The target was a RelE family toxin, the toxin component of a toxin-antitoxin system.

Target sequence: MERKILAYGKHYETFMKTLSDKERNKIRKALLLFSREDKIPHHYIKYIRDSVFEFRVNFSNNEFRIFFIYDGKDIIVLFNGFKKKTKITPQNEIEKAIRLKNEYKKEKYGTI

Starting binder: EEEREIFSRFGVDPSGVKFSSSEDRSIFIRFVAWRIREYREEYPGLSSDEDIAQLMRYLKKNYPSIYEEIERELQ

A model of the two together, with the target as the first chain:
């Protein structure tokens, strides 16, 4: 099953611009795998809260994290990303991702 | 601690068992069921069964309605 990967706003793009070419390439390859494969190694995906997931890529001594949601079966929507410096995911980044999710859903599905 | 160790094997942050909506709750339930099925396939045997049982016992004790829905999803 193929998945379409979208980015909401410019948050993903802005994060990727802070990375080296090798780091970007590693992340892009991992996302391509996620988009095209039904089974992806379990270490790539962690459920955080409020339907927000964390896509996880490690390269060299760095840990990269991108928050995303599933939008139905076939769509993945990327939000903010960051380079993890501690074992604890920053709460401000999680809160940002939840806000972006709510904004995305309001824009796409409207006010109910 | 113990909650974090139990959930981390299945790719779940312990804070994730808090839901603002029924949609968020449903997504969580389906994700955990999916992770349990994948875990069995990757690590067949008694060790994986014990890890799954530990998770399910914790859920049954602390989040019984979620436990019941996950069990239904696995059948």
């Amino acid at each position: 099953m193929e998945r379409k990967i979208l980015a909401y706003g410019k948050h993903y793009e802005t994060f990727m611009k802070t990375l080296s070419d090798k780091e970007r390439n590693k992340i892009r390859k991992a996302l391509l795998l996620f988009s095209r494969e039904d089974k992806i190694p379990h270490h790539y995906i962690k459920y955080i809260r409020d339907s927000v997931f964390e896509f996880r890529v490690n390269f060299s001594n760095n840990e990269f994290r991108i928050f995303f949601i599933y939008d139905g079966k076939d769509i993945i929507v990327l939000f903010n990303g960051f380079k993890k410096k501690t074992k604890i995911t920053p709460q401000n980044e999680i809160e940002k991702a939840i806000r972006l999710k709510n904004e995305y859903k309001k824009e796409k599905y409207g006010t109910i | 601690e113990e909650e974090r160790e139990i959930f981390s094997r299945f790719g779940v942050d312990p804070s994730g068992v808090k839901f603002s909506s029924s949609e968020d709750r449903s997504i969580f339930i389906r994700f955990v069921a999916w992770r349990i099925r994948e875990y069995r396939e990757e690590y067949p045997g008694l060790s994986s069964d014990e890890d799954i049982a530990q998770l399910m016992r914790y859920l049954k004790k602390n989040y019984p309605s979620i436990y019941e829905e996950i069990e239904r999803e696995l059948q």

All structures and binding outcomes here were predicted by computation, not measured.

## Step 1: Position 35

The predicted binding call for Arg35Glu was a loss against the starting binder, the first template. Arg35, in the binder's second helix, had packed against the target's His42. With glutamate, the binder had no reliable placement, so a shorter, acidic side chain probably suited this spot poorly.

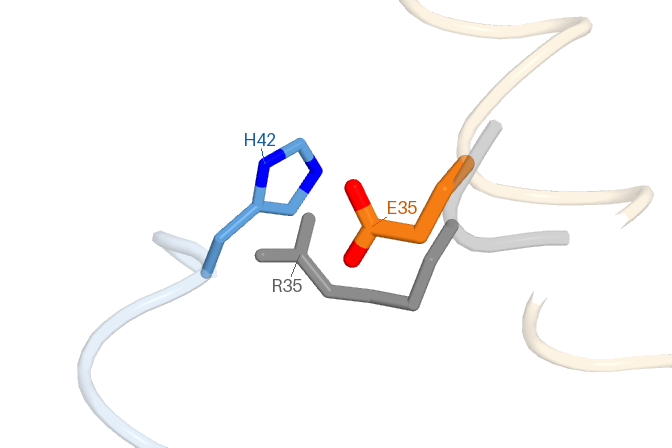
Arg35Glu overlaid on the template's pose near target His42, with the old side chain gray, the new one orange and the target blue. In every panel, a dashed line is a polar contact in that particular model; the description keeps to bonds found in a majority of the models.

## Step 2: Positions 24, 35 and 38

The binder was modified through Asp24Gln, Arg35Tyr and Glu38Tyr, and its predicted affinity fell. Asp24 had hydrogen-bonded to target Ser51 and formed a salt bridge with target Lys101, while the other two rested against target His42. No convincing complex emerged, perhaps partly because neutral glutamine cannot form that bridge.

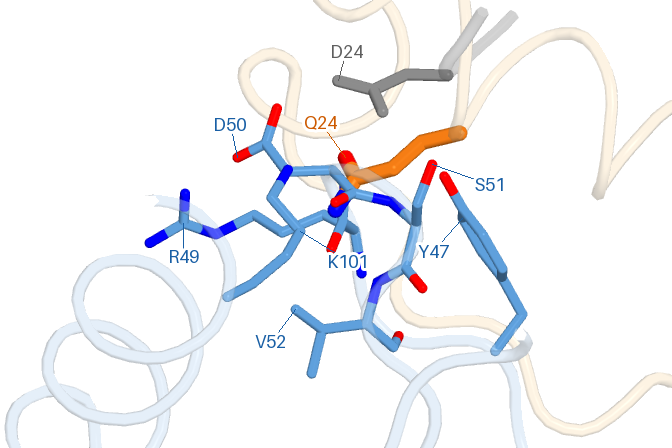
Asp24Gln overlaid near target Asp50, Ser51 and Lys101.

## Step 3: Positions 16, 18 and 35

Next came Gly16Ser, Lys18Asn and Arg35Lys. Predicted outcome: loss of affinity. In the binder's loop, Gly16 had bonded backbone to backbone with target Ile48, while Lys18 only grazed target Asp50. The pose became uncertain. Serine may have restricted the loop, or lysine may have fitted target His42 less well.

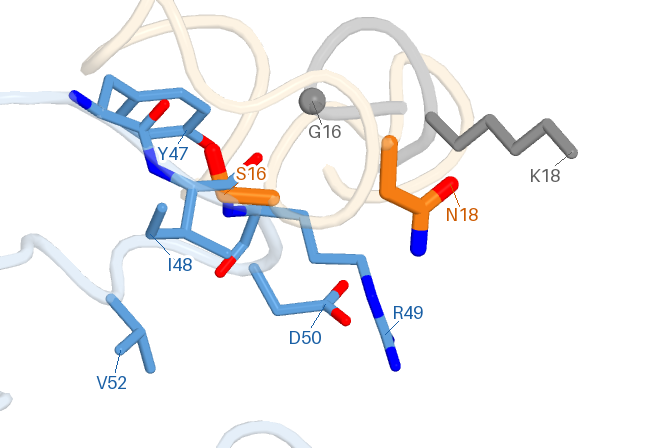
Gly16Ser and Lys18Asn overlaid near target Ile48 and Asp50.

## Step 4: Positions 13, 24, 35 and 38

The computed call for Asp13Leu, Asp24Val, Arg35Lys and Glu38Asp was a loss. The binder's Asp13 and Asp24 had paired with target Lys46 and Lys101, respectively. Hydrophobic replacements offer lysine no countercharge, which could help explain why no dependable pose appeared.

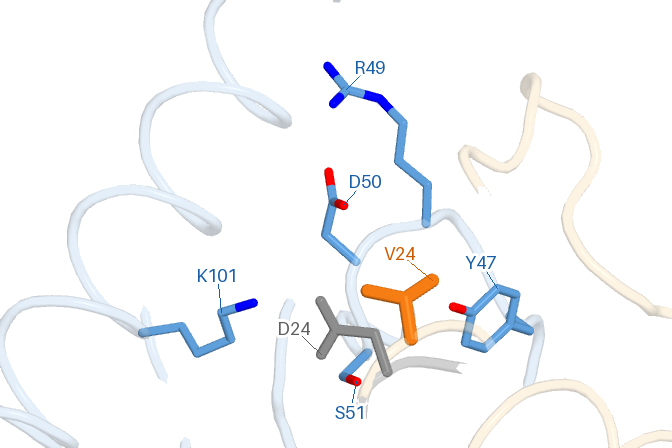
Asp24Val overlaid near target Ser51 and Lys101.

## Step 5: Positions 19, 20, 28 and 31

With Phe19His, Ser20His, Phe28Leu and Phe31Val, modelled affinity fell. Both Phe28 and Phe31 had leaned on target Tyr47, with Phe31 also reaching target Ile45 and Phe53. Smaller side chains probably covered this hydrophobic patch less well, though the placement was uncertain and Ser20, which had bonded to target Asp50, changed too.

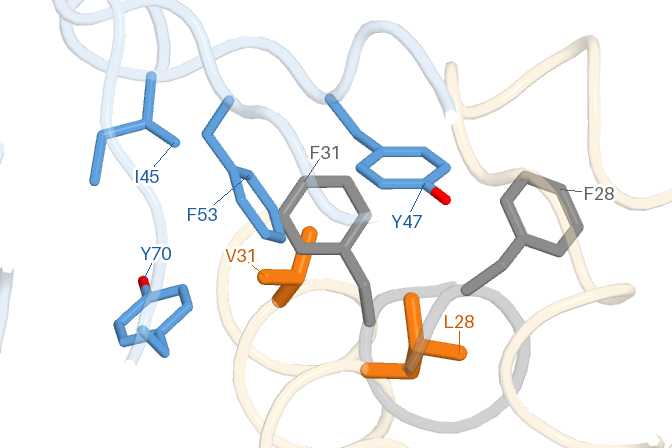
Phe31Val and Phe28Leu beside target Ile45, Tyr47 and Phe53.

## Step 6: Position 11

This step tried Gly11Asn alone. Predicted outcome: a large gain of affinity. The loop residue kept its backbone hydrogen bond to target Tyr47 and added bonds to the backbone of target His42 and Ile45. Glycine has no side chain to offer, so the new amide plausibly helped anchor the loop.

Elsewhere, binder Ser15 gained a bond to the backbone of target Ile48, and binder Ile27 lost touch with target Ser51. This design became the template.

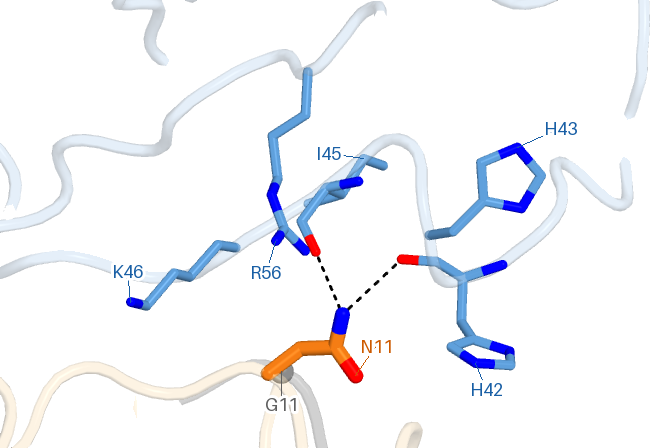
Gly11Asn beside target His42 and Ile45.

## Step 7: Positions 4, 13, 15 and 38

The predicted call for Arg4Tyr, Asp13Pro, Ser15Lys and Glu38Arg was a large loss. Asp13 had shared a backbone hydrogen bond with target Tyr47, and Ser15 had sat against target Arg49. Proline might have distorted that pairing, and lysine might have repelled the arginine, but there was no trustworthy pose to check.

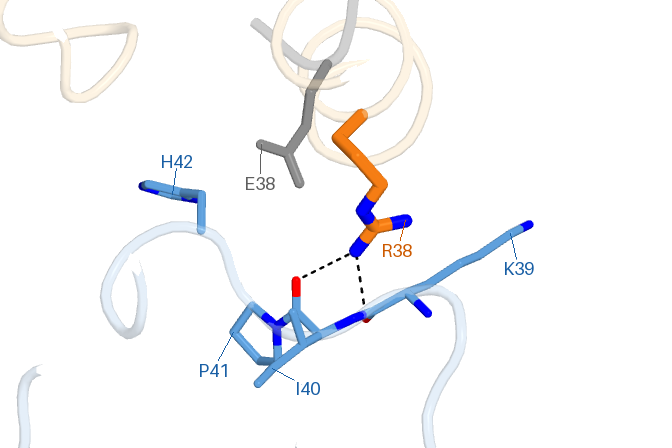
Glu38Arg beside target Lys39 and His42.

## Step 8: Positions 13, 35 and 38

The binder took on Asp13Asn, Arg35Gln and Glu38Ser, and its expected affinity fell. Asn13 preserved the old contacts, Gln35 added hydrogen bonds to target His42, and Ser38 packed against it. However, binder Asn11, Gly16 and Ser20 lost bonds to target Ile45, Ile48 and Asp50, respectively. Those losses may have outweighed the new contacts.

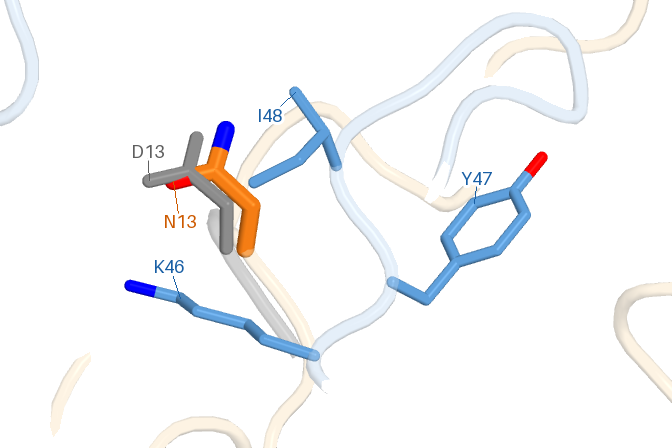
Asp13Asn beside target Lys46, Tyr47 and Ile48.

## Step 9: Positions 12, 19 and 28

Next were Val12Gln, Phe19Tyr and Phe28Lys. Predicted outcome: a large loss of affinity. Val12 and Phe28 had both pressed against target Tyr47. Making them polar likely deprived its ring of hydrophobic partners, and the binder found no clear position.

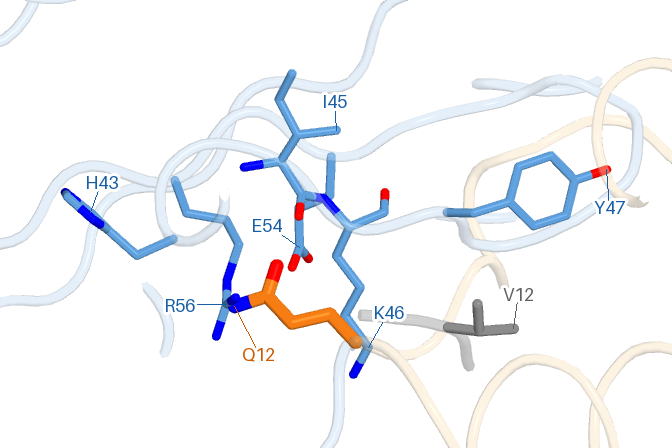
Val12Gln overlaid near target Tyr47.

## Step 10: Positions 28, 31 and 35

The modelled call for Phe28Gln, Phe31Trp and Arg35His was a large loss. This face of the second helix had covered target His42, Ile45, Tyr47 and Phe53. No reliable complex remained, possibly because removing one aromatic ring and enlarging another spoiled the fit.

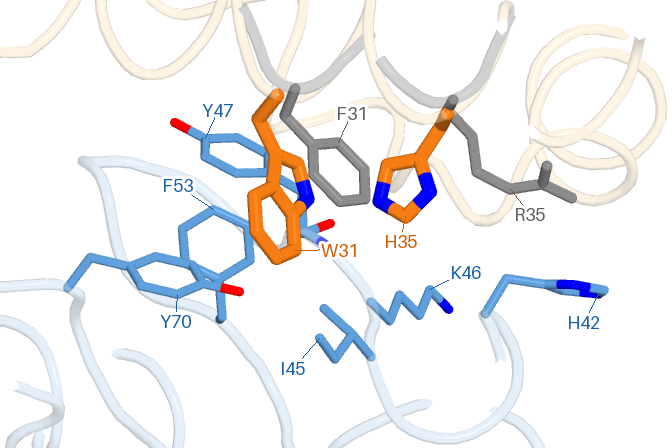
Phe31Trp and Arg35His overlaid near target His42, Ile45, Tyr47 and Phe53.

## Step 11: Position 28

The binder was modified through Phe28Ile alone, and its predicted affinity fell sharply. Isoleucine still touched target Tyr47, but binder Asp24 lost its salt bridge to target Lys101, and binder Ser20 its backbone bond to target Asp50, as new contacts formed at target Ser51. Hydrophobicity alone seemed insufficient: the flat ring may have helped seat the whole helix.

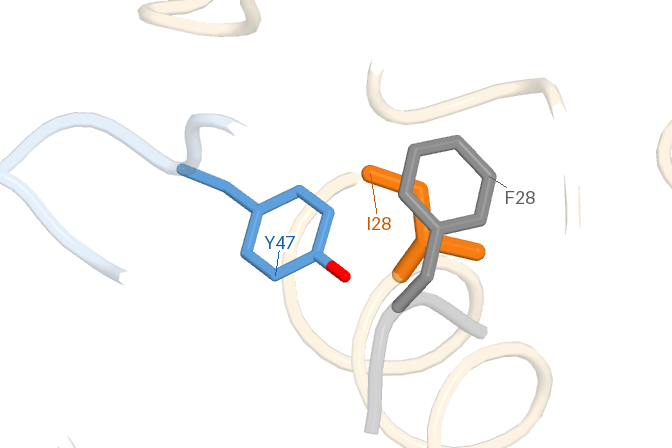
Phe28Ile beside target Tyr47.

## Step 12: Positions 11, 16 and 27

This step combined Asn11Gly, Gly16Glu and Ile27Glu. Predicted outcome: a large loss of affinity. The changes removed the amide that had held the target's backbone, replaced a flexible glycine, and put a charge where Ile27 had met target Phe53. Any of these could have left the pose unresolved.

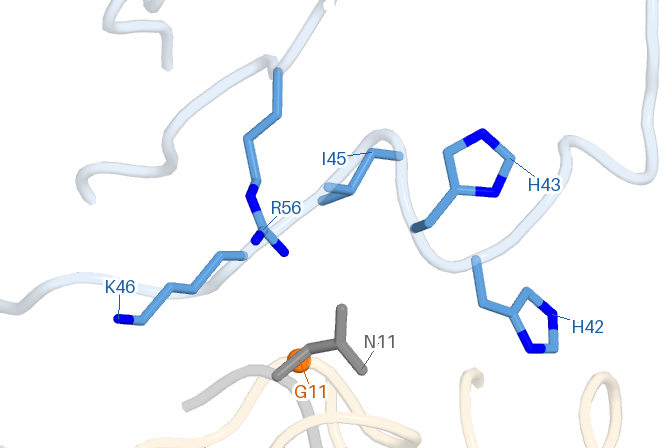
Asn11Gly beside target His42 and Ile45.

## Step 13: Positions 6, 13, 19 and 34

The computed call for Ile6Leu, Asp13Asn, Phe19Pro and Trp34Met was a gain. Asn13 kept the contacts with target Tyr47 and Ile48, position 19 still only brushed target Asp50, and positions 6 and 34 had no consistent partner. Binder Ile27 regained target Ser51, while binder Asn11 and Phe31 lost their contacts with target Ile45. These shifts did not explain the gain. All four changes entered the template.

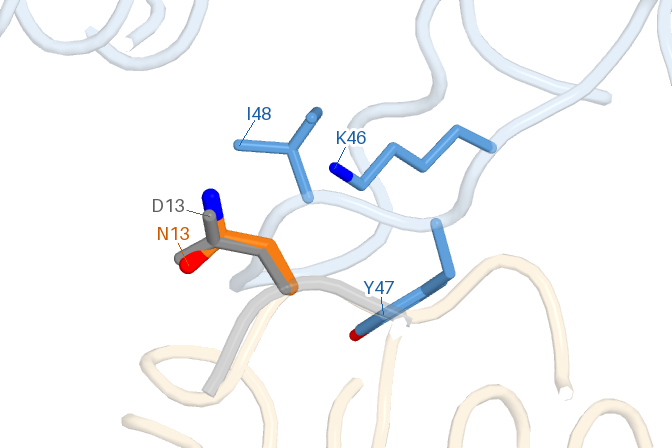
Asp13Asn near target Lys46, Tyr47 and Ile48.

## Step 14: Positions 15, 23, 24 and 31

With Ser15Phe, Glu23Asp, Asp24Glu and Phe31Trp, expected affinity dropped steeply. Phe15 and Trp31 added packing, and Glu24 kept its salt bridge. But Ser15's bond to target Ile48 disappeared, the shorter Asp23 no longer paired with target Lys105, and binder Ile27 left target Ser51 and Phe53. The extra bulk apparently could not compensate.

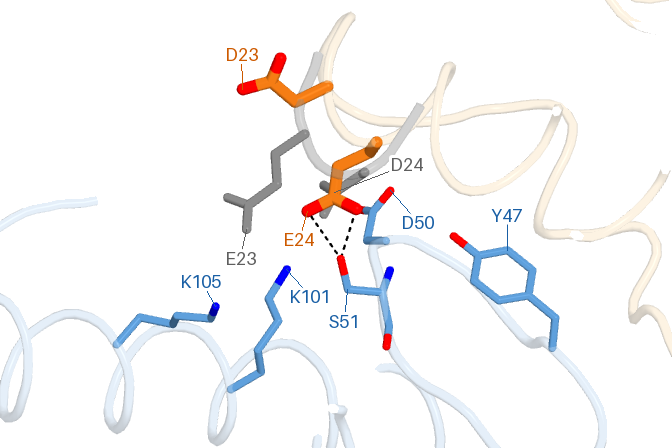
Asp24Glu and Glu23Asp beside target Ser51, Lys101 and Lys105.

## Step 15: Positions 4, 27, 28 and 42

Next came Arg4Lys, Ile27Met, Phe28Tyr and Glu42Asp. Predicted outcome: a large loss of affinity. Met27 and Tyr28 kept the same partners, and position 4 still had none. The shorter Asp42 lost the hydrogen bond and most of the packing with target His42. That was one plausible cause, and tyrosine's added hydroxyl another.

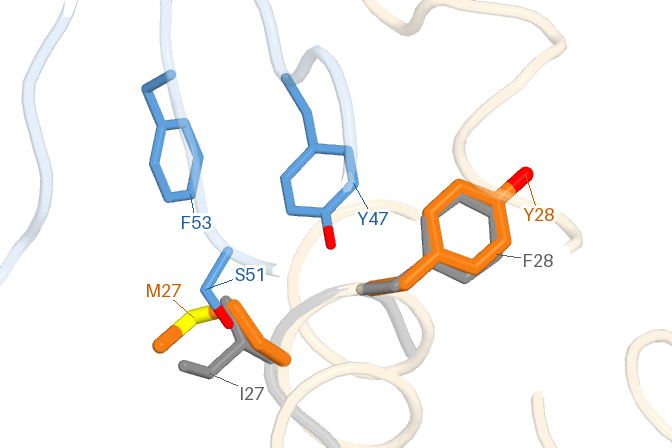
Ile27Met and Phe28Tyr beside target Tyr47, Ser51 and Phe53.

## Step 16: Positions 20, 24, 31 and 35

The predicted call for Ser20Glu, Asp24Glu, Phe31Tyr and Arg35Tyr was a large loss. Ser20 had hydrogen-bonded to target Asp50, which already lay near the binder's Asp24. Another acid there may have added repulsion, although no firm pose emerged to show it.

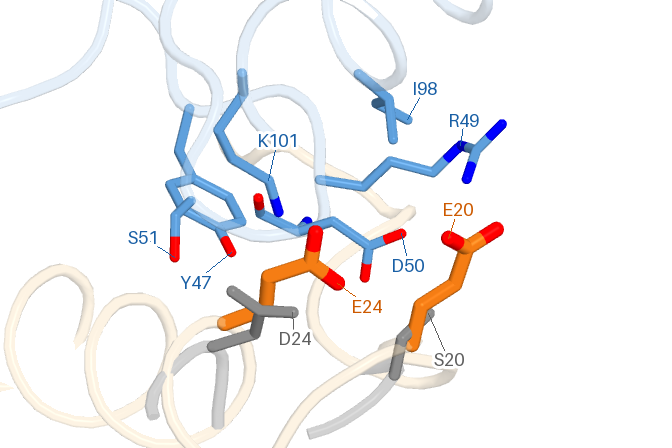
Asp24Glu and Ser20Glu overlaid near target Asp50, Ser51 and Lys101.

## Step 17: Positions 15, 25 and 38

The binder was modified through Ser15Asp, Arg25Lys and Glu38Ser, and its modelled affinity rose. Where Glu38 had only skimmed target His42, the compact Ser38 packed against it and made a hydrogen bond. Asp15 stayed against target Arg49, perhaps helped by their opposite charges, while Lys25 made no lasting contact.

Binder Phe31 recovered target Ile45, although binder positions 15 and 16 lost their bonds to target Ile48. No single change could be credited, and all three joined the template.

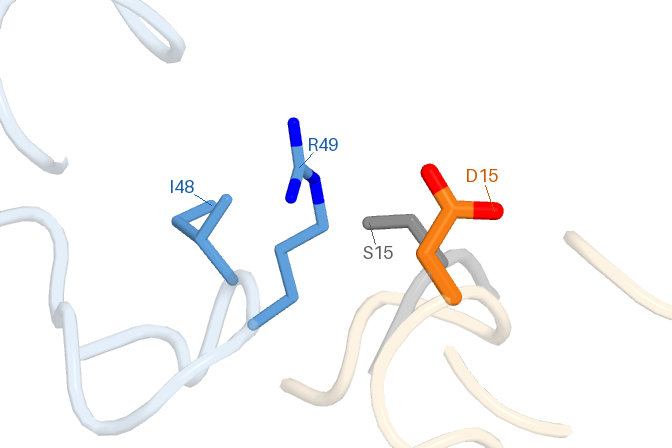
Ser15Asp beside target Ile48 and Arg49.

## Step 18: Position 24

This step tried Asp24Tyr alone. Predicted outcome: a large loss of affinity. Despite the like charge of target Asp50 nearby, aspartate had engaged target Ser51 and Lys101. A bulky, neutral ring probably could not fill that role, and the binder no longer had a credible placement.

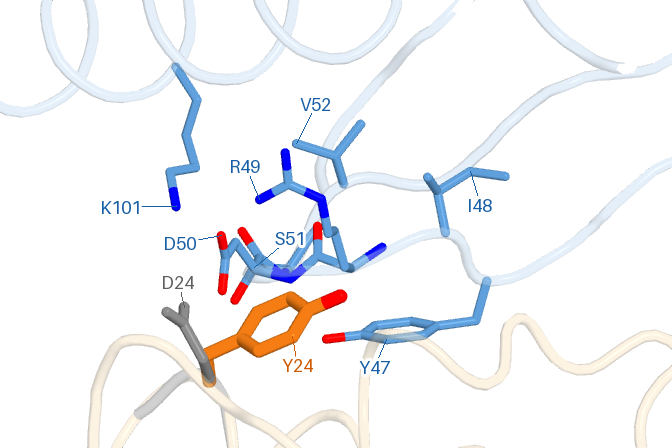
Asp24Tyr overlaid near target Asp50, Ser51 and Lys101.

## Step 19: Positions 4, 11, 24 and 42

The computed call for Arg4Glu, Asn11Gly, Asp24Glu and Glu42Arg was a large loss. Gly11 retained the backbone bond to target Tyr47, by then Asn11's only steady contact. Glu24 kept the salt bridge but lost the bond to target Ser51. Arg42 hardly met target His42, and binder Ser38 stopped bonding to it. These losses may have mattered more than binder Arg35's new bonds to the target's backbone.

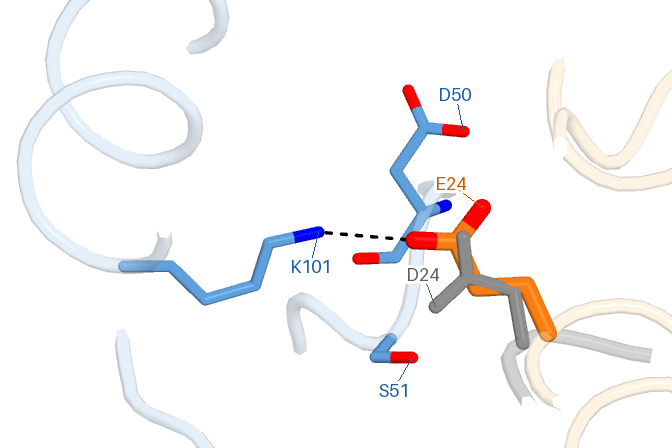
Asp24Glu beside target Asp50, Ser51 and Lys101.

## The resulting design

The best design came from step 17 and was predicted to bind far better than the start. It carried Ile6Leu, Gly11Asn, Asp13Asn, Ser15Asp, Phe19Pro, Arg25Lys, Trp34Met and Glu38Ser.

Final binder: EEERELFSRFNVNPDGVKPSSSEDKSIFIRFVAMRIRSYREEYPGLSSDEDIAQLMRYLKKNYPSIYEEIERELQ

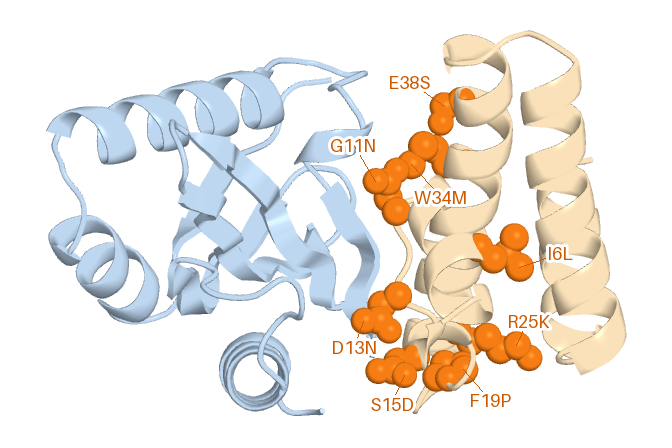
The final complex, with the target pale blue, the binder pale orange and the changed side chains as orange spheres.

## What this target wants

The predictions favored a binder loop that paired its backbone with target Tyr47 through positions 11 and 13, with hydrophobic Val12 between them. Asparagine at 11 was the only change shown to help by itself, though its side-chain bonds did not persist in the final model.

Over the target's Ile45, Tyr47 and Phe53, they favored binder Ile27, Phe28 and Phe31. Every design replacing one fared worse, whether the substitute was aliphatic, polar or a larger ring, although only Phe28Ile was tested alone.

Around that patch, they favored polar side chains of suitable length: binder Ser20 at target Asp50, Glu23 at target Lys105, and Asp24 at target Ser51 and Lys101. The binder's Arg35, Ser38 and Glu42 gathered around target His42. The predictions argued against tyrosine at 24 and glutamate at 35 and, more tentatively, against proline at 13, an acid at 20, or shortening the glutamates at 23 and 42.